# A minibinder for a Thermus ABM domain, read side chain by side chain

A tryptophan sits near the end of this target's chain, on a strand at the edge of the site where the binder docks. Beside it are a histidine, a leucine and a phenylalanine. Across from them runs a helical stretch rich in arginine, so the site asks a binder to handle both greasy and charged neighbors. The target is an ABM domain-containing protein from Thermus.

Target sequence: MVKLQVNDFDAWKQVYDQFADMRREKGVDSSVVLRDATDAHAVWVIHHFPTAEGARAFARSSELREAMRQSGVVGHELWFLQEVERFVY

The tryptophan is Trp79, flanked by Leu78 and Phe80, with His76 close by. The helical side offers Arg56, Ala59, Arg60, Ser62, Glu63, Leu64, Arg65 and Met68.

The binder is a 94-residue helical minibinder.

Starting design: ISPEEFNRELGKWYFFLQKVMDLIEYVEENDVSGEAREIARRMASRVEEFDSVEPLVSNYERLRALFEEIRAIFEELKRLLEREGHSGAAALLQ

The predicted pose of the binder on its target:
Amino acid sequence: MVKLQVNDFDAWKQVYDQFADMRREKGVDSSVVLRDATDAHAVWVIHHFPTAEGARAFARSSELREAMRQSGVVGHELWFLQEVERFVY
Amino acid sequence: ISPEEFNRELGKWYFFLQKVMDLIEYVEENDVSGEAREIARRMASRVEEFDSVEPLVSNYERLRALFEEIRAIFEELKRLLEREGHSGAAALLQ
């Protein structure tokens, strides 16, 4: 999971969507994009990977750096999380 | 160190490692000196070691020490490539 600061969400999201194939190639099998309810510039992104090693390799990848540069984002906080449960009611 | 502070440091480290990977790829794709290739190989080895350590608060001091080694090697390689006239490396790291 990463928390980002963005100046313009719609501009950021447009570029983010352009990198969907790169995310798939790097092993991302699902993504969640969240906006902070009280800070219009804060974006939360969750990428799911089948392995922890894949998540770390993606986080340090030159391909992710390029995607972030094109969207004008500087990553501030990073969490490596284990998904214990996902349920849909 | 607090979990929030750790996650900020972790973010800074991993985002800097993106530049490290770019520089390693630059060395692989360009006609650089044997000295530059050897430094890049040493840097890649330290990145692998960093990546083998679980990103937990209990590992903070070990991760920080490994990161500082990687950063020192990165600056060494960057200076060498500049001395050798590889201006494309400087542009890459902006």

Its first helix supplies most of the contacts: Asn7 meets Trp79, Leu10 meets Phe80, and Tyr14 lies among Arg56, Ala59, Arg60, Leu78 and Phe80. Further along come Gln18, Asp22 and Glu25. Asp51 on the second helix pairs with arginines, and Pro55 follows in a loop.

Structures and binding outcomes alike were computed from predicted models, and none has been measured. Each design below was built on the template, meaning the best design so far, and was compared with it.

1. The first design made one replacement in the binder's first helix, F15I. It was predicted to be advantageous, and Ile15 joined the template. Phe15 had rested against the target's Met68 and Gly75, while Ile15 sat against His76. A smaller, branched side chain may simply suit this spot better than a bulky ring.

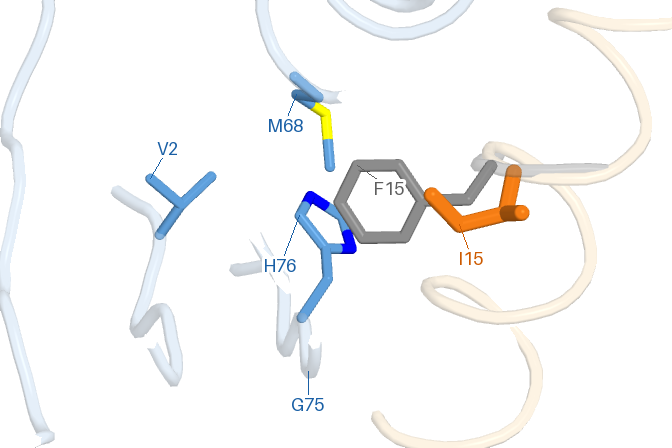
Close-up of F15I, with the old binder side chain in gray, the new one in orange and the target's Val2, Met68, Gly75 and His76 in blue. Each close-up shows one of several predicted models, with close polar atoms joined by dashes; the text goes by what most predictions agree on, which may be fewer bonds.

2. The next design combined D22Y on the first helix with L93D and Q94D at the binder's far end. Together they were predicted to be tolerated, ranking about level with the template, which stayed unchanged. Asp22 had formed a salt bridge with the target's Arg65, whereas Tyr22 only grazed Ser62. Asp94 made a new salt bridge with Arg65, so one acidic partner may have stood in for another.

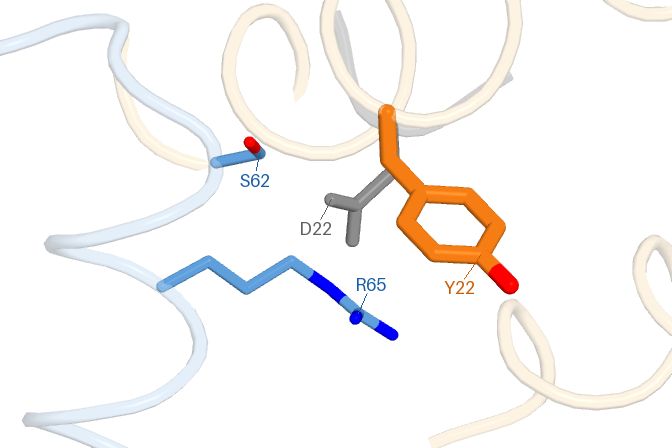
Close-up of D22Y beside the target's Ser62 and Arg65.

3. Y14Q changed the binder residue with the most target neighbors. It was predicted to be severely damaging, and the template kept Tyr14. The tyrosine had touched Arg56, Ala59, Arg60, Leu78 and Phe80. With Gln14, the model no longer placed the binder reliably, so there are no new contacts to read. The likely loss is the aromatic ring, which glutamine cannot replace.

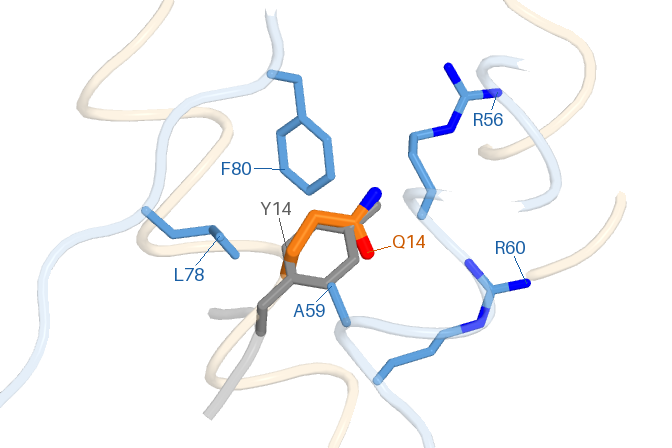
Close-up of Y14Q among the target's Arg56, Ala59, Arg60, Leu78 and Phe80.

4. Here M21Q and E25H on the first helix came with V47W on the second. The set was computed to be strongly unfavorable and was dropped. Gln21 gained hydrogen bonds to Ser62, His25 kept the one Glu25 had made there, and Trp47 still lay against Arg60. Elsewhere, Tyr14 lost Leu78, Pro55 lost Phe80, and Asp51 lost its backbone hydrogen bond to Arg56. New polar contacts evidently did not make up for the whole, but the blame cannot be divided among the three.

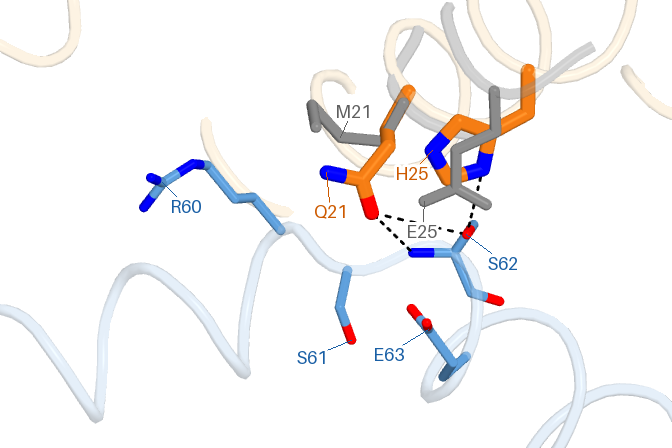
Close-up of M21Q and E25H near the target's Arg60, Ser61, Ser62 and Glu63.

5. This design carried Q18K, D51L and L93F. It ranked far worse than the template, which was left as it was. Gln18 had hydrogen-bonded to the backbone of Ala59 and lain against Arg60 and Arg65, while Asp51 had formed salt bridges with Arg56 and Arg60. The variant had no dependable predicted pose. One plausible reason is charge: the set added a positive group and removed a negative one beside the target's arginines.

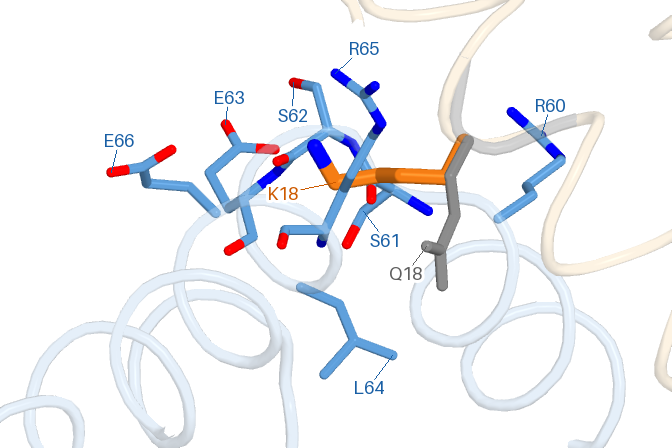
Close-up of Q18K, with the variant laid onto the earlier design's pose, near the target's Arg60, Ser61, Ser62, Glu63, Leu64, Arg65 and Glu66.

6. Three first-helix replacements came together: Y14F, I15Y and E25Q. They were predicted to destabilize the complex badly, and none was kept. Phe14 held all five of Tyr14's neighbors, and Tyr15 touched Met68 as well as His76. Gln25, however, only brushed Ser62, where Glu25 had made a hydrogen bond. That lost bond may have contributed, but the contacts do not account for so large a drop.

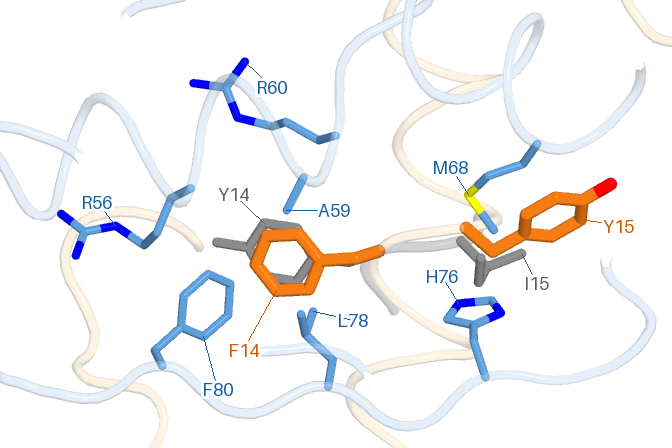
Close-up of Y14F and I15Y among the target's Arg56, Ala59, Arg60, Met68, His76, Leu78 and Phe80.

7. Q18M was tried alone. It was predicted to be harmful, so Gln18 stayed. Met18 kept its contacts with Arg60 and Arg65 and added Leu64 and Met68, but it gave up the hydrogen bond to the backbone of Ala59. More greasy contact probably did not repay that lost polar one.

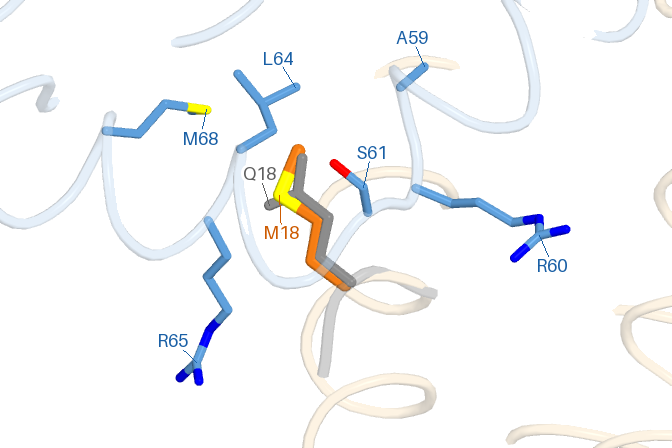
Close-up of Q18M near the target's Ala59, Arg60, Ser61, Leu64, Arg65 and Met68.

8. S87E fell on the binder's last helix. It was predicted to be harmless, with a ranking about equal to the template's, and was not carried forward. Neither Ser87 nor Glu87 had a steady contact with the target, which fits the flat result.

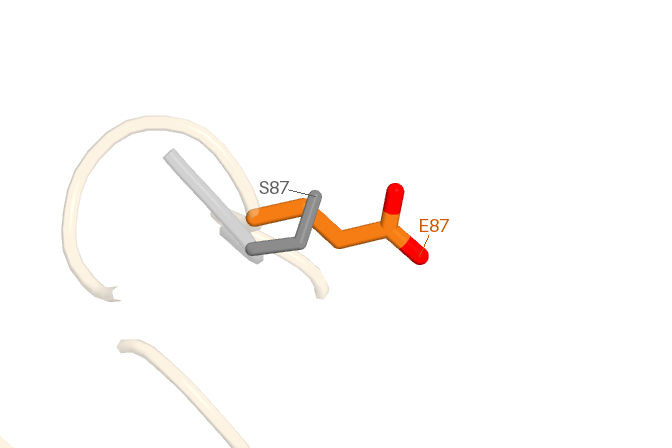
Close-up of S87E on the binder, where no target residue is near enough to be drawn.

9. M21N replaced a first-helix methionine that lightly touched the target's Arg60 and Ser62. The complex was predicted to be less stable, and Met21 was retained. Asn21's side chain did hydrogen-bond to the backbone of Arg60. Meanwhile Tyr14 lost Leu78, Val47 lost Arg60, and Asp51 lost its backbone bond to Arg56. A shorter, polar side chain may be a poor substitute for methionine's greasy length here.

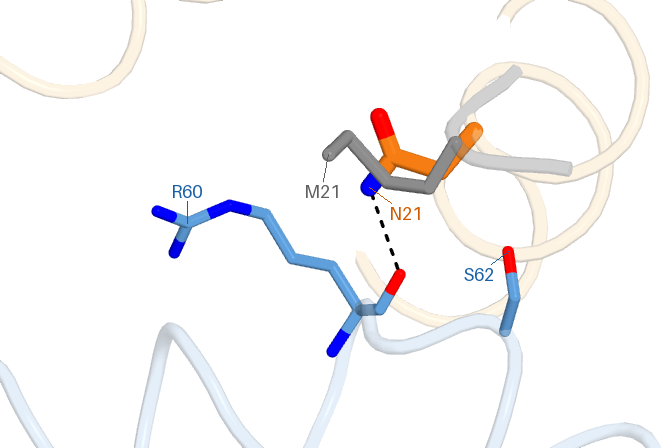
Close-up of M21N beside the target's Arg60 and Ser62.

10. In G11E, the binder's small Gly11, just grazing His76 and Leu78, gave way to a longer acidic residue. The replacement was computed to be unfavorable, and the glycine remained. Glu11 reached His76 and also Glu77. Two negative charges brought close together would be expected to repel, which may explain the result.

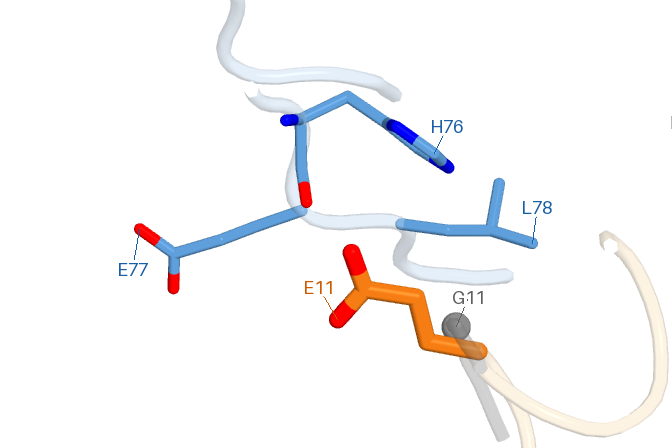
Close-up of G11E near the target's His76, Glu77 and Leu78.

11. D22S returned to a position seen in the second design, this time alone. It ranked better, and Ser22 entered the template beside Ile15. Asp22's salt bridge with Arg65 disappeared, leaving light contact with Ser62 and Arg65. Counting contacts would not have forecast this gain. It suggests only that the salt bridge was not essential.

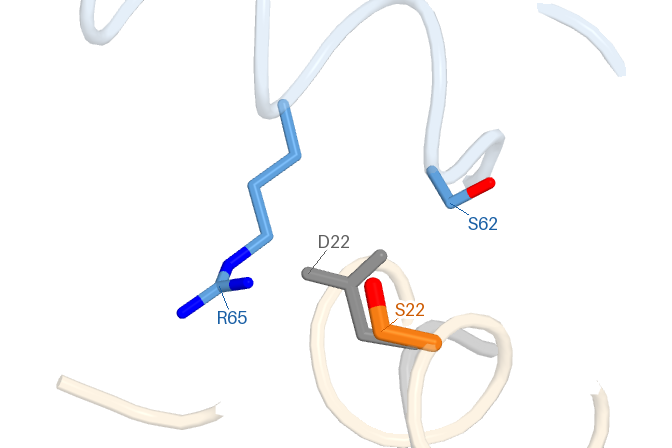
Close-up of D22S beside the target's Ser62 and Arg65.

12. E25D shortened an acidic side chain on the first helix without changing its charge. It was predicted to be damaging, and Glu25 stayed. Asp25 still hydrogen-bonded to Ser62 and no longer came near the like-charged Glu63, which might have been expected to help. The contacts do not explain the loss, though the shorter reach could matter.

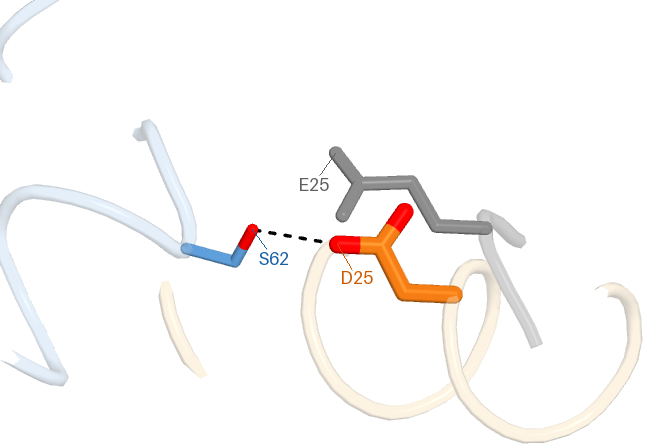
Close-up of E25D beside the target's Ser62.

13. D51Q kept a side chain's polarity but removed its charge. The design was predicted to bind less well than the template, which held on to Asp51. Gln51 made a hydrogen bond to Arg60 in place of the salt bridge, and the backbone bond to Arg56 was lost. Next to arginine, a negative charge is probably worth more than a neutral amide.

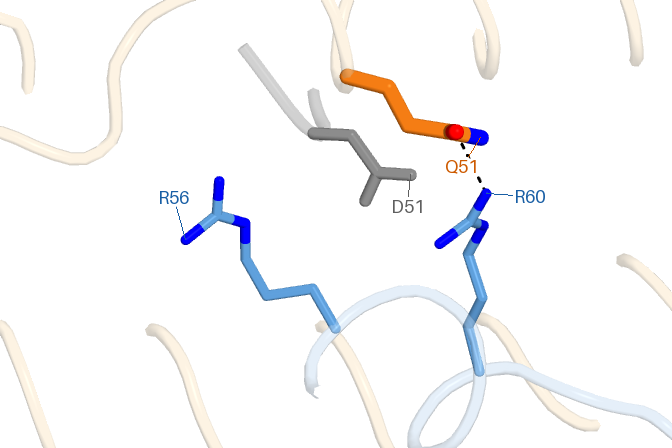
Close-up of D51Q near the target's Arg56 and Arg60.

14. I39L exchanged two greasy residues of equal size on the second helix. It made no clear difference in the predicted ranking, and Ile39 stayed. Neither side chain had a steady target contact. The backbone hydrogen bond from the binder's Gln94 to Arg65 dropped out, without a visible penalty.

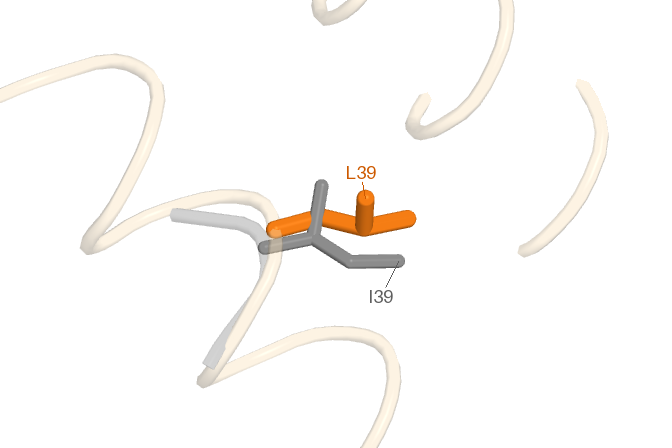
Close-up of I39L on the binder, where no target residue is near enough to be drawn.

15. Y14E put an acid where Tyr14 meets the target's Arg56 and Arg60. It was predicted to be highly destabilizing, and the tyrosine was kept. No reliable pose emerged for Glu14. Attraction to two arginines apparently could not stand in for the ring, in line with the earlier glutamine result.

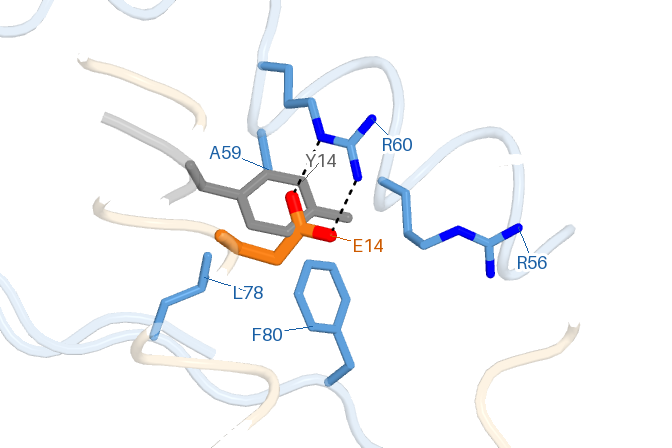
Close-up of Y14E among the target's Arg56, Ala59, Arg60, Leu78 and Phe80.

16. S22N, P55W and L92S were introduced together. Their combined effect was predicted to be very harmful, and all three were discarded. Asn22 touched the target as lightly as Ser22 had, and Trp55 still met Arg56 and Phe80. Leu92's backbone hydrogen bond to Arg65 was lost, leaving Ser92 in slight contact. That loss may have hurt, but the contacts do not reveal which replacement mattered most.

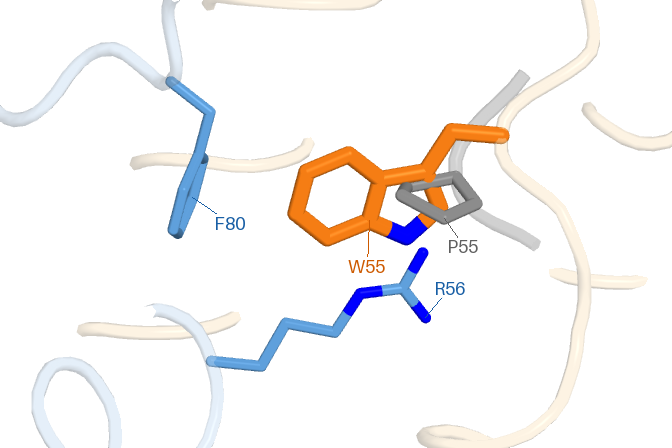
Close-up of P55W, with the old binder laid onto the new pose, near the target's Arg56 and Phe80.

17. E54P and P55I altered the loop after the second helix, and S87E appeared again. The trio was predicted to stabilize the complex, so Pro54, Ile55 and Glu87 all joined the template. Ile55 kept Pro55's contacts with Arg56 and Phe80. Arg56 also gained hydrogen bonds from Tyr14 and from the backbones of Phe50 and Val53, while Leu10 lost Phe80. The richer bonding around Arg56 is a likely contributor. S87E had been neutral alone, but the two loop replacements were not separated.

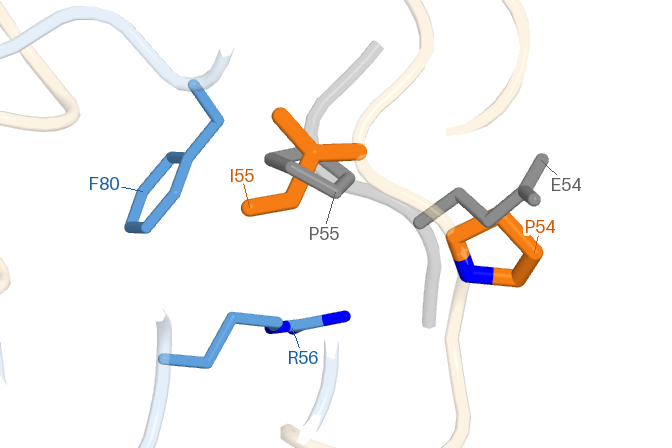
Close-up of P55I and E54P near the target's Arg56 and Phe80.

18. Y14L, E25Y and D51Y struck three contact positions at once. This design ranked far worse, and the template was unchanged. Lost with the originals were Tyr14's many contacts, Glu25's hydrogen bond to Ser62 and Asp51's salt bridge with Arg60. The binder again had no trustworthy pose. Leucine is greasy but has no ring, which may be part of the problem.

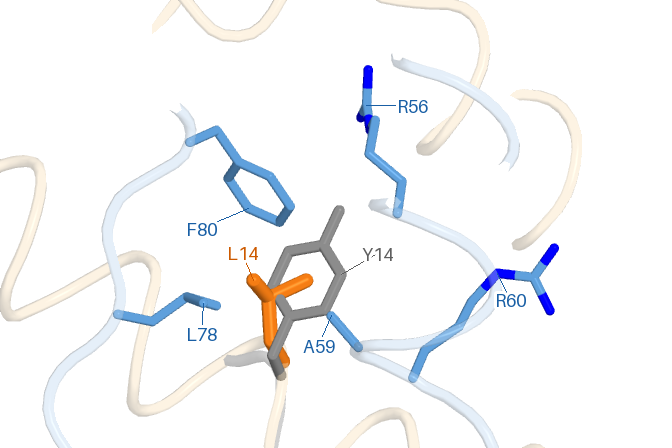
Close-up of Y14L, with the variant laid onto the earlier design's pose, among the target's Arg56, Ala59, Arg60, Leu78 and Phe80.

19. V53F and I55L in the loop were paired with Q94A at the binder's end. The group was computed to be neither favorable nor unfavorable, and was not adopted. Phe53 kept the backbone hydrogen bond to Arg56, and Leu55 kept Arg56 and Phe80. Ala94 lost the backbone bond to Arg65. Similar greasy character at position 55 may help explain the small effect.

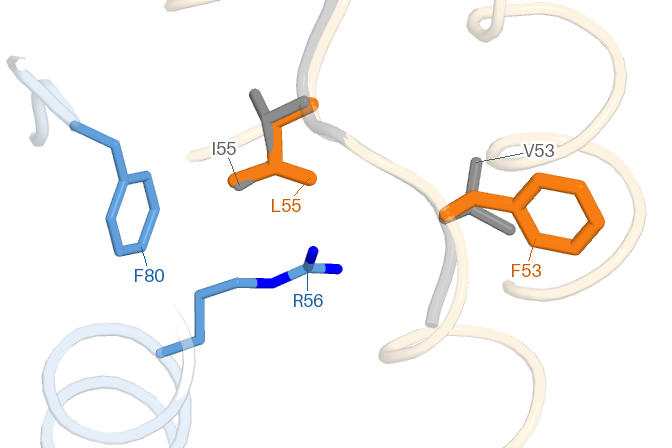
Close-up of I55L and V53F near the target's Arg56 and Phe80.

The best design overall was therefore the seventeenth, predicted to rank far above the starting point. It carries F15I, D22S, E54P, P55I and S87E.

Final design: ISPEEFNRELGKWYIFLQKVMSLIEYVEENDVSGEAREIARRMASRVEEFDSVPILVSNYERLRALFEEIRAIFEELKRLLEREGHEGAAALLQ

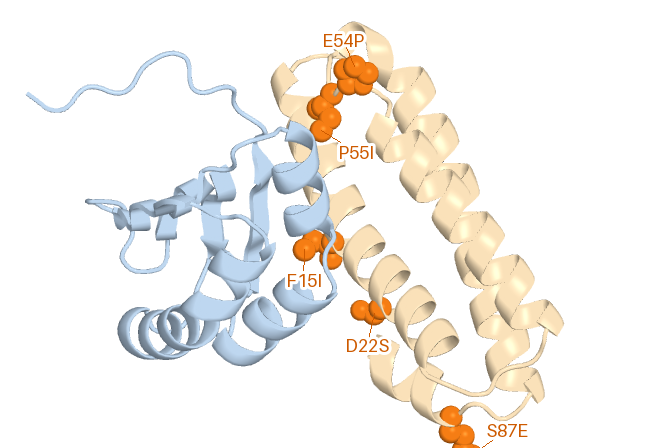
The whole final complex, with the target in pale blue, the binder in pale orange and the side chains that differ from the start as orange spheres.

## What this target wants from a binder

The predictions favor a first helix built around Tyr14, set among Arg56, Arg60, Leu78 and Phe80. Glutamine and glutamate each failed there alone. Leucine and phenylalanine failed only in combinations, so the value of tyrosine's hydroxyl remains unsettled.

Around it, they favor Gln18, whose side chain bonds to the backbone of Ala59, and a full-length Glu25 facing Ser62. Asp51 is favored for its charge beside Arg60. Methionine suits position 21 better than asparagine, and isoleucine suits position 15 better than phenylalanine. Serine outranked aspartate at position 22, even though it gave up a salt bridge.

In the loop, Ile55 against Arg56 and Phe80 belonged to a favorable set, and leucine was tolerated there in another. Tryptophan appeared only in a harmful group, so its own effect is unknown. Backbone bonds to Arg56 and Arg65 accompany the best design, although losing the one from Gln94 had little predicted cost.

What to avoid, on this evidence, is an acid at position 11 near Glu77, or giving up Asp51's negative charge. Adding positive charge near the arginines also looks risky, though lysine at position 18 was tested only in company. Positions 39 and 87, away from the target, appear more forgiving.